Nanobody substitutions against a glutaredoxin family protein

The target is a glutaredoxin family protein from a Chloroflexota bacterium.

Target sequence: MALQPHPGTLLLYRRTDCTLCDEARILVQAALEQRVLRGESAVSVREVDVASDAELERRFGASVPVLSIDGMELGLAVSGRQIQAFLDRALGRAV

Starting nanobody, numbered sequentially along the chain: QVQLQESGGGLVQAGGSLRLTCALSERIDDLPILGWFRQPPGKEREFVASLRVSTGITHYTDSVKGRFTISRDNAENTLYLQMNSLKTEDTAVYYCAAVILNRGGDWVVRRYWGQGTQVTVSS

This is the structural model for those sequences.
Amino acid sequence: MALQPHPGTLLLYRRTDCTLCDEARILVQAALEQRVLRGESAVSVREVDVASDAELERRFGASVPVLSIDGMELGLAVSGRQIQAFLDRALGRAV
Amino acid sequence: QVQLQESGGGLVQAGGSLRLTCALSERIDDLPILGWFRQPPGKEREFVASLRVSTGITHYTDSVKGRFTISRDNAENTLYLQMNSLKTEDTAVYYCAAVILNRGGDWVVRRYWGQGTQVTVSS
Repeated sequence: MALQPHPGTLLLYRRTDCTLCDEARILVQAALEQRVLRGESAVSVREVDVASDAELERRFGASVPVLSIDGMELGLAVSGRQIQAFLDRALGRAV
Repeated sequence: QVQLQESGGGLVQAGGSLRLTCALSERIDDLPILGWFRQPPGKEREFVASLRVSTGITHYTDSVKGRFTISRDNAENTLYLQMNSLKTEDTAVYYCAAVILNRGGDWVVRRYWGQGTQVTVSS
């Protein structure tokens, strides 16, 4: 069973040995660093291996890397543009 | 915990130059982003400039582009803001900032501030 995140915690669903997941981590980190510089003082991220839970594997396994925060999700989070647009929507800084 | 100390502020005539210095307690090479902010009299703190350490990419607010330059000296563990062609509207307390990535099971991206240095530009 997946742990319920604290509000404002960004989840990155991933696999071990997943190049796209590693690239997503780098892009998410860079985006959050820039946003924290200009905005709120901190953002937390939890990485979750989908193999750790059969329900996560069923739900996200074909879509990793997946970003999730506050009930919003972005599957196949593989581009900086997708990730930035998702964070803008989820964290409220796009407008 | 990271500590940042600004220096180099002062009184300068419009058109003049100053260089601000920020000494850091953490190695610059270990930090993802460094920046400068300012707080003009009666206004909120606003972004001035940033430097992404791994790439050297910089960003500036529009009102300072072409006049201000953010830079660093890894050997001295120091961040700089070179301010040229100063205007009275540049009068503010200037703050250096660092973004830190704290790793553990979860990772946290967090920003830290210095105490500020006053810059006053007279006409």

All structures and outcomes here are computed predictions, untested by experiment.

1. What does V108E in the nanobody's CDR3 do? Prediction: The modelled interaction gets stronger, and this mutant becomes the best design so far. Glutamate rests against target S44, as valine does, and may suit that polar neighbour better. Binder D106 also gains contact with target V45, while binder R103 loses its hydrogen bond to target Q29.

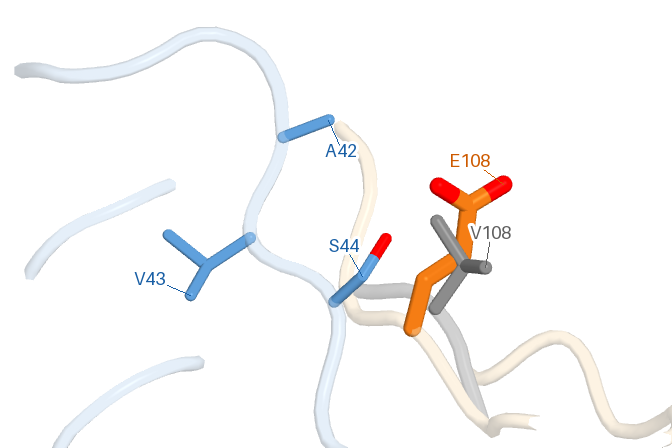
V108E beside target A42, V43 and S44, with the old side chain gray, the new one orange and target residues blue. The close-ups each come from a single predicted structure, whose polar contacts are dashed; the discussion ignores those that don't recur across predictions.

2. How does R110L+R111W in CDR3 fare? Prediction: It is a much poorer predicted binder. Leucine keeps the contact with target A42, but tryptophan loses arginine's hydrogen bonds to the backbone of target V36, L37, G39 and S41. The nanobody shifts position, and neither substitution can be blamed alone.

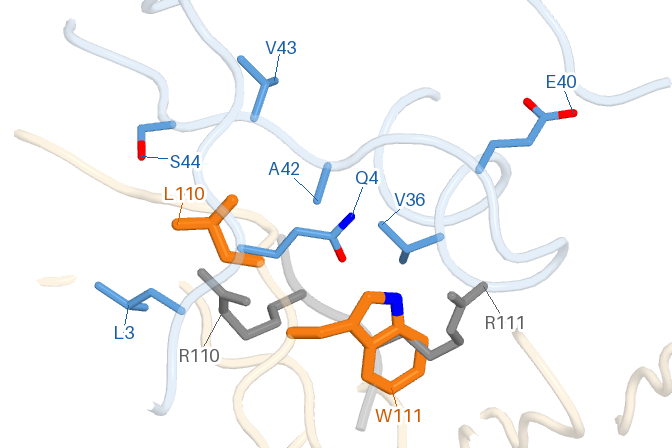
R110L+R111W near target V36, E40 and A42.

3. What follows from S50Y+R110W, in CDR2 and CDR3? Prediction: A large predicted loss. Tyrosine meets target L37 more fully than serine, and tryptophan reaches target A2 and P5 as well as A42. However, the binder moves, perhaps to accommodate the rings, and its V109 loses a backbone hydrogen bond with target V43.

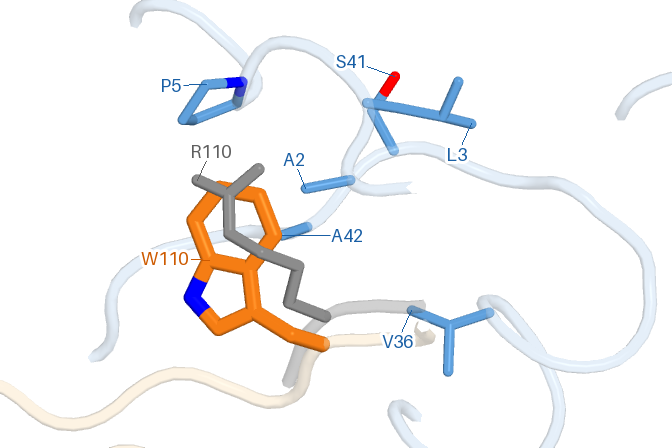
R110W near target A2, P5 and A42.

4. What about L101Y+D106G in CDR3? Prediction: The modelled interaction gets much weaker. Tyrosine lies against target Q29, as leucine does. Glycine gives up aspartate's salt bridge with target R46 and only grazes V45, a plausible cost, although the tyrosine may also contribute.

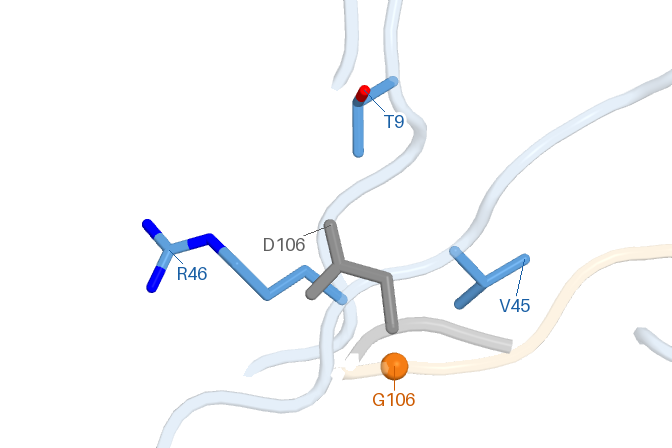
D106G near target T9, V45 and R46.

5. How does V99M+R110Y in CDR3 compare? Prediction: The pair is predicted to weaken binding greatly. Binder residue 99 leaves target E33 and L37 for Q29, while residue 110 leaves target A42 to hydrogen-bond with E33. The rearrangement also pulls binder I33 off target E33 and L37, suggesting a disrupted fit along the helix.

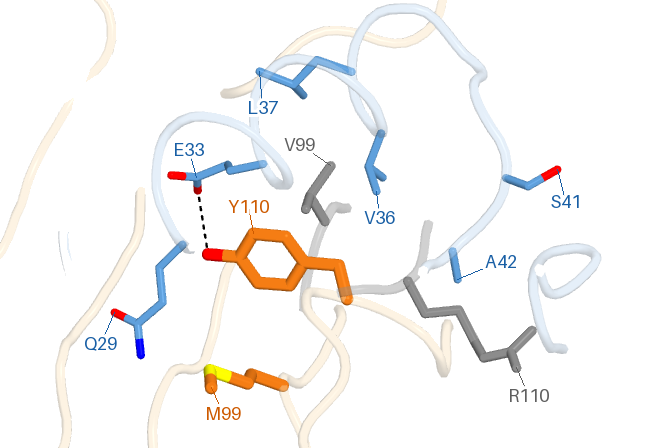
V99M+R110Y near target Q29, E33, L37 and A42.

6. What does R52Y in CDR2 do? Prediction: Predicted binding is about the same, and the substitution is not kept. Tyrosine trades a salt bridge with target E33 and a hydrogen bond to Q34 for simple contact with Q34, so those polar links appear dispensable here.

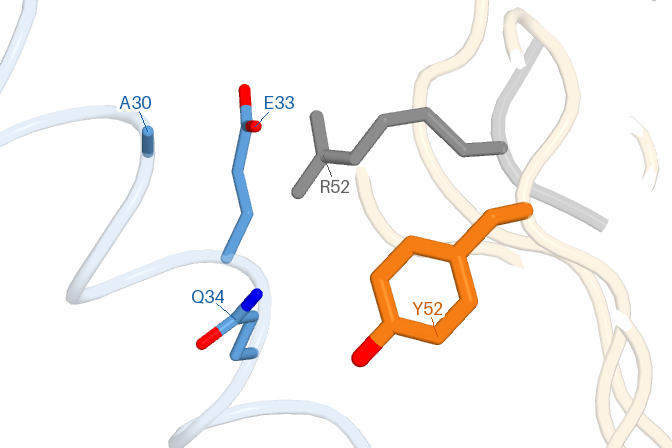
R52Y near target A30, E33 and Q34.

7. What happens with S50T+L101F, in CDR2 and CDR3? Prediction: This mutant is a far poorer predicted binder. Threonine makes fuller contact with target L37, and phenylalanine keeps leucine's contact with target Q29. These contacts do not explain the loss.

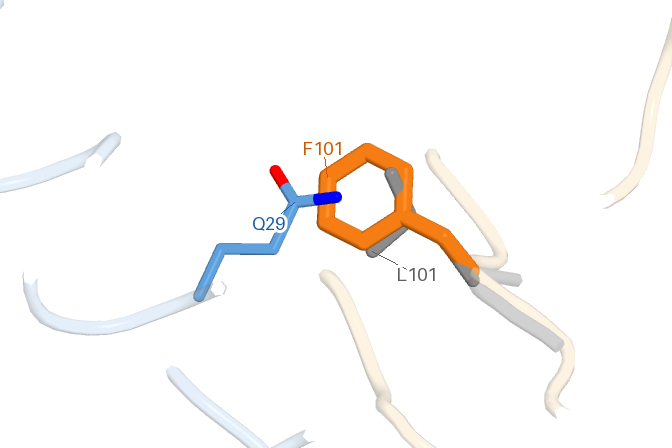
L101F beside target Q29.

8. Does D106E in CDR3 make a difference? Prediction: The modelled interaction holds about steady, and aspartate stays. Glutamate loses contact with target V45 but preserves the salt bridge with R46, suggesting that charge matters more here than length.

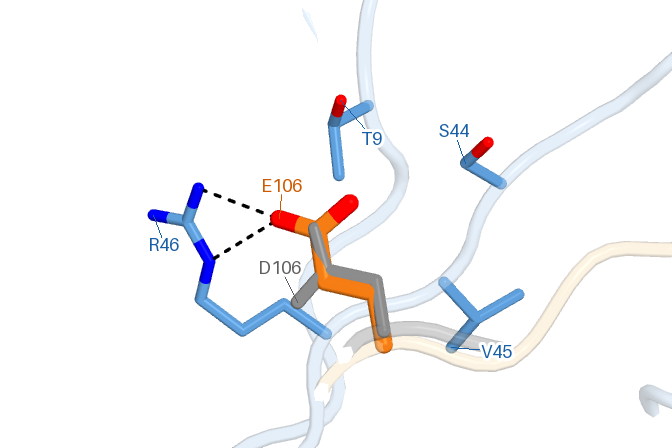
D106E near target S44, V45 and R46.

9. How does E108V+R110K in CDR3 fare? Prediction: It brings a predicted loss. Valine still touches target S44 and lysine target A42, but binder W107 no longer rests against target E47. Undoing the earlier gain at position 108 is a likely contributor, while the lysine's share is unknown.

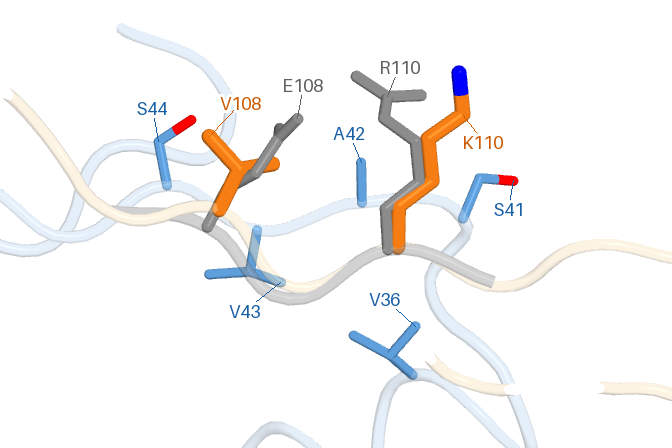
E108V+R110K near target A42, V43 and S44.

10. What comes of R52L+L101Y, in CDR2 and CDR3? Prediction: Modelled binding weakens sharply. Leucine loses arginine's links to target E33 and Q34, while tyrosine stays against target Q29 and adds a hydrogen bond to R25. Since R52Y loses the same links harmlessly, suspicion falls on the ring at position 101, though it is never tested alone.

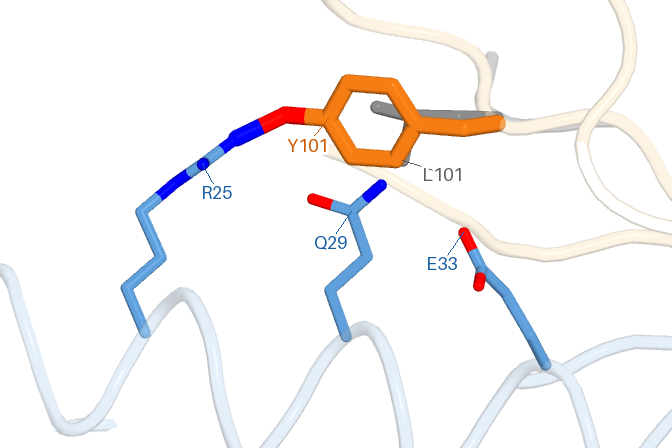
L101Y near target R25, Q29 and E33.

11. What does R103Y in CDR3 do? Prediction: Predicted binding is essentially unchanged, so arginine remains. Tyrosine removes a positive charge near target R25 and only brushes that residue. The apparent repulsion between the arginines probably costs little.

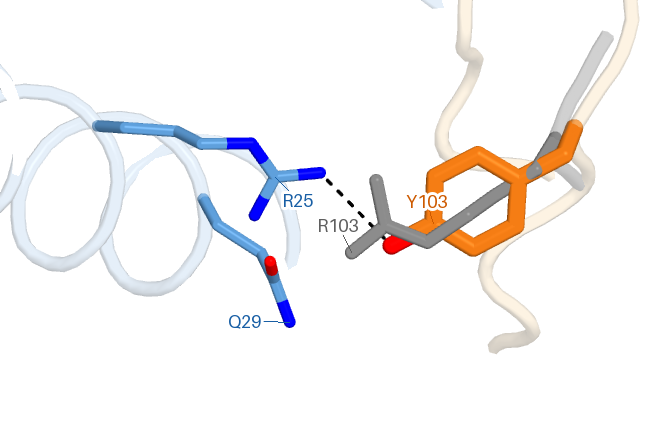
R103Y near target R25 and Q29.

12. What about R110I+R111K in CDR3? Prediction: The modelled interaction gets weaker. Isoleucine hardly reaches target A42, and lysine keeps the hydrogen bond to the backbone of target V36 but loses those to L37, G39 and S41. Either substitution could be responsible, although every mutant altering R110 has fared worse.

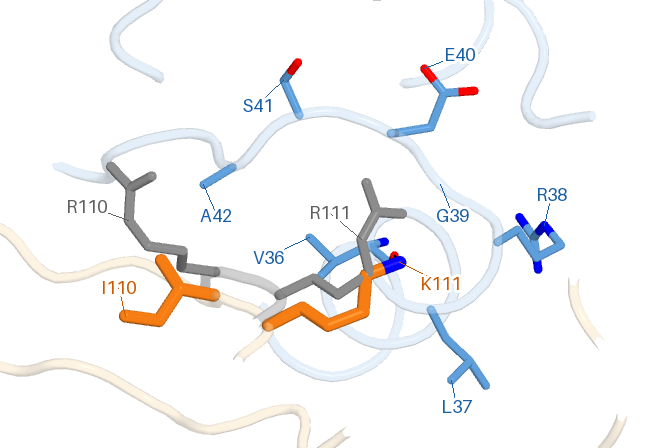
R110I+R111K near target V36, L37, G39, S41 and A42.

13. How does R52N in CDR2 compare? Prediction: There is no clear predicted gain or loss, and it is set aside. The shorter asparagine loses the salt bridge with target E33 and only skims Q34, again suggesting that this arginine is not essential.

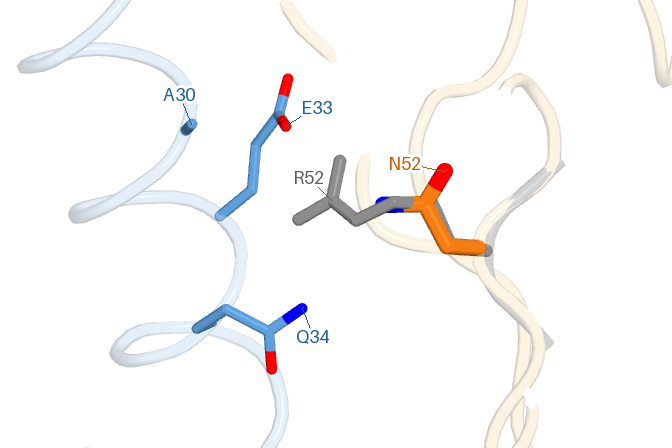
R52N near target A30, E33 and Q34.

14. What happens with P32A+V109H, in CDR1 and CDR3? Prediction: The predicted loss is large. Alanine loses proline's contact with target E33. Histidine still touches target L32 but gives up E33, V36 and the backbone hydrogen bond with V43 as the nanobody shifts. A larger, polar ring may fit this mostly hydrophobic patch poorly, though its effect is not isolated.

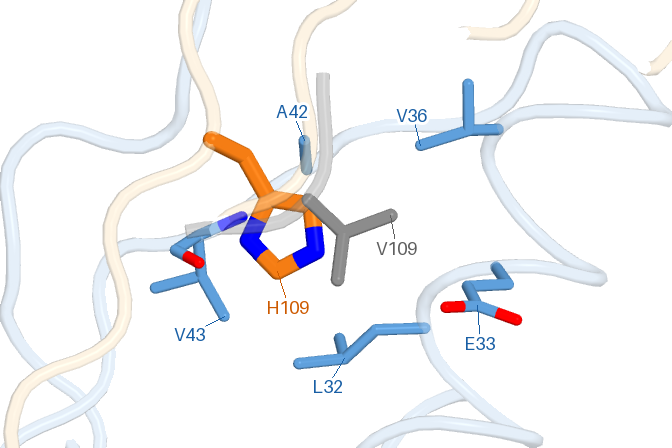
V109H near target L32, E33, V36 and V43.

15. What follows from P32R+G105P, in CDR1 and CDR3? Prediction: The pair is predicted to strengthen binding and joins V108E in the best design so far. Arginine keeps contact with the acidic target E33 and adds a salt bridge to it. Position 105 has no lasting target contact before or after, but proline may stiffen the loop. Either or both could help.

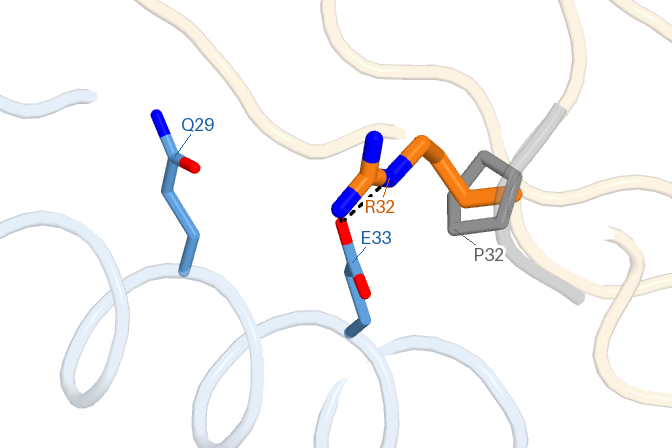
P32R near target Q29 and E33.

16. How does N102L+R111A in CDR3 fare? Prediction: It is a better predicted binder and becomes the best design so far. Neither residue at 102 steadily touches the target. Alanine retains contact with target V36 but sheds all of arginine's hydrogen bonds. Elsewhere, binder R32 gains a hydrogen bond to target Q29, and binder V99 reaches target V36. The contacts do not fully explain the gain, but the bonds of R111 appear unnecessary here.

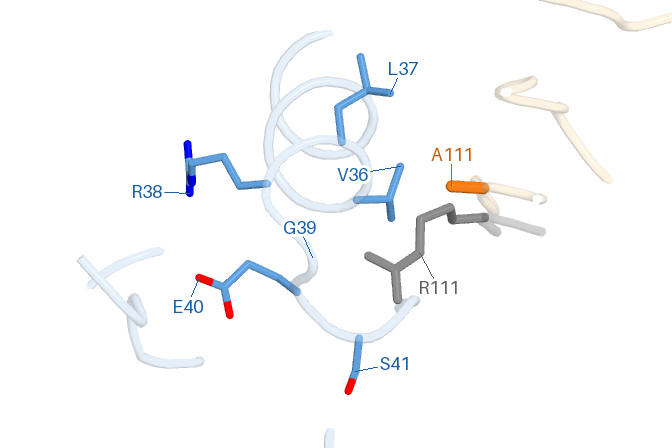
R111A near target V36, L37, G39 and S41.

17. What does R52K+V99P, in CDR2 and CDR3, do? Prediction: The modelled interaction becomes far weaker. Lysine loses the salt bridge with target E33, and proline keeps target E33 and L37 but loses V36. Because position 52 tolerates tyrosine and asparagine, proline's constraint on the backbone is the likelier cause, though this is unproven.

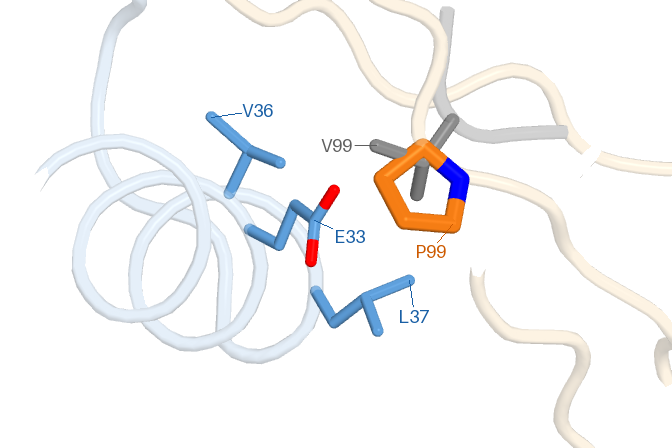
V99P near target E33, V36 and L37.

The best design overall carries P32R+N102L+G105P+V108E+R111A. It is a far better predicted binder than the starting nanobody, and its interface is modelled with confidence.

Final sequence: QVQLQESGGGLVQAGGSLRLTCALSERIDDLRILGWFRQPPGKEREFVASLRVSTGITHYTDSVKGRFTISRDNAENTLYLQMNSLKTEDTAVYYCAAVILLRGPDWEVRAYWGQGTQVTVSS

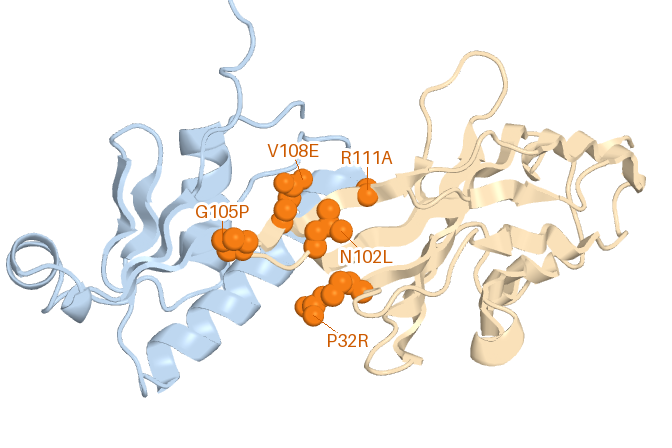
The whole final complex, with the target pale blue, the binder pale orange and side chains that differ from the start as orange spheres.

The predictions favor a binder that covers the target's helix with hydrophobic side chains. Binder I33, F37 and V99 gather around target L37, and binder V109 covers target L32. Binder W107, never varied, lies against target V28, Q29 and L32 and hydrogen-bonds with E47 and the backbone of V45.

Around this core, they favor an acid at binder position 106 facing target R46, glutamate at 108 beside target S44, and arginine at 32 facing target E33 and Q29. Support for that arginine comes only together with proline at 105, just as support for a small alanine at 111 comes with leucine at 102. Binder positions 52 and 103 appear more tolerant.

The predictions argue against aromatic rings at binder position 101, methionine or proline at 99, glycine at 106, histidine at 109, and replacing S50 or R110. Each of these cautions rests on paired substitutions, so the individual costs remain uncertain.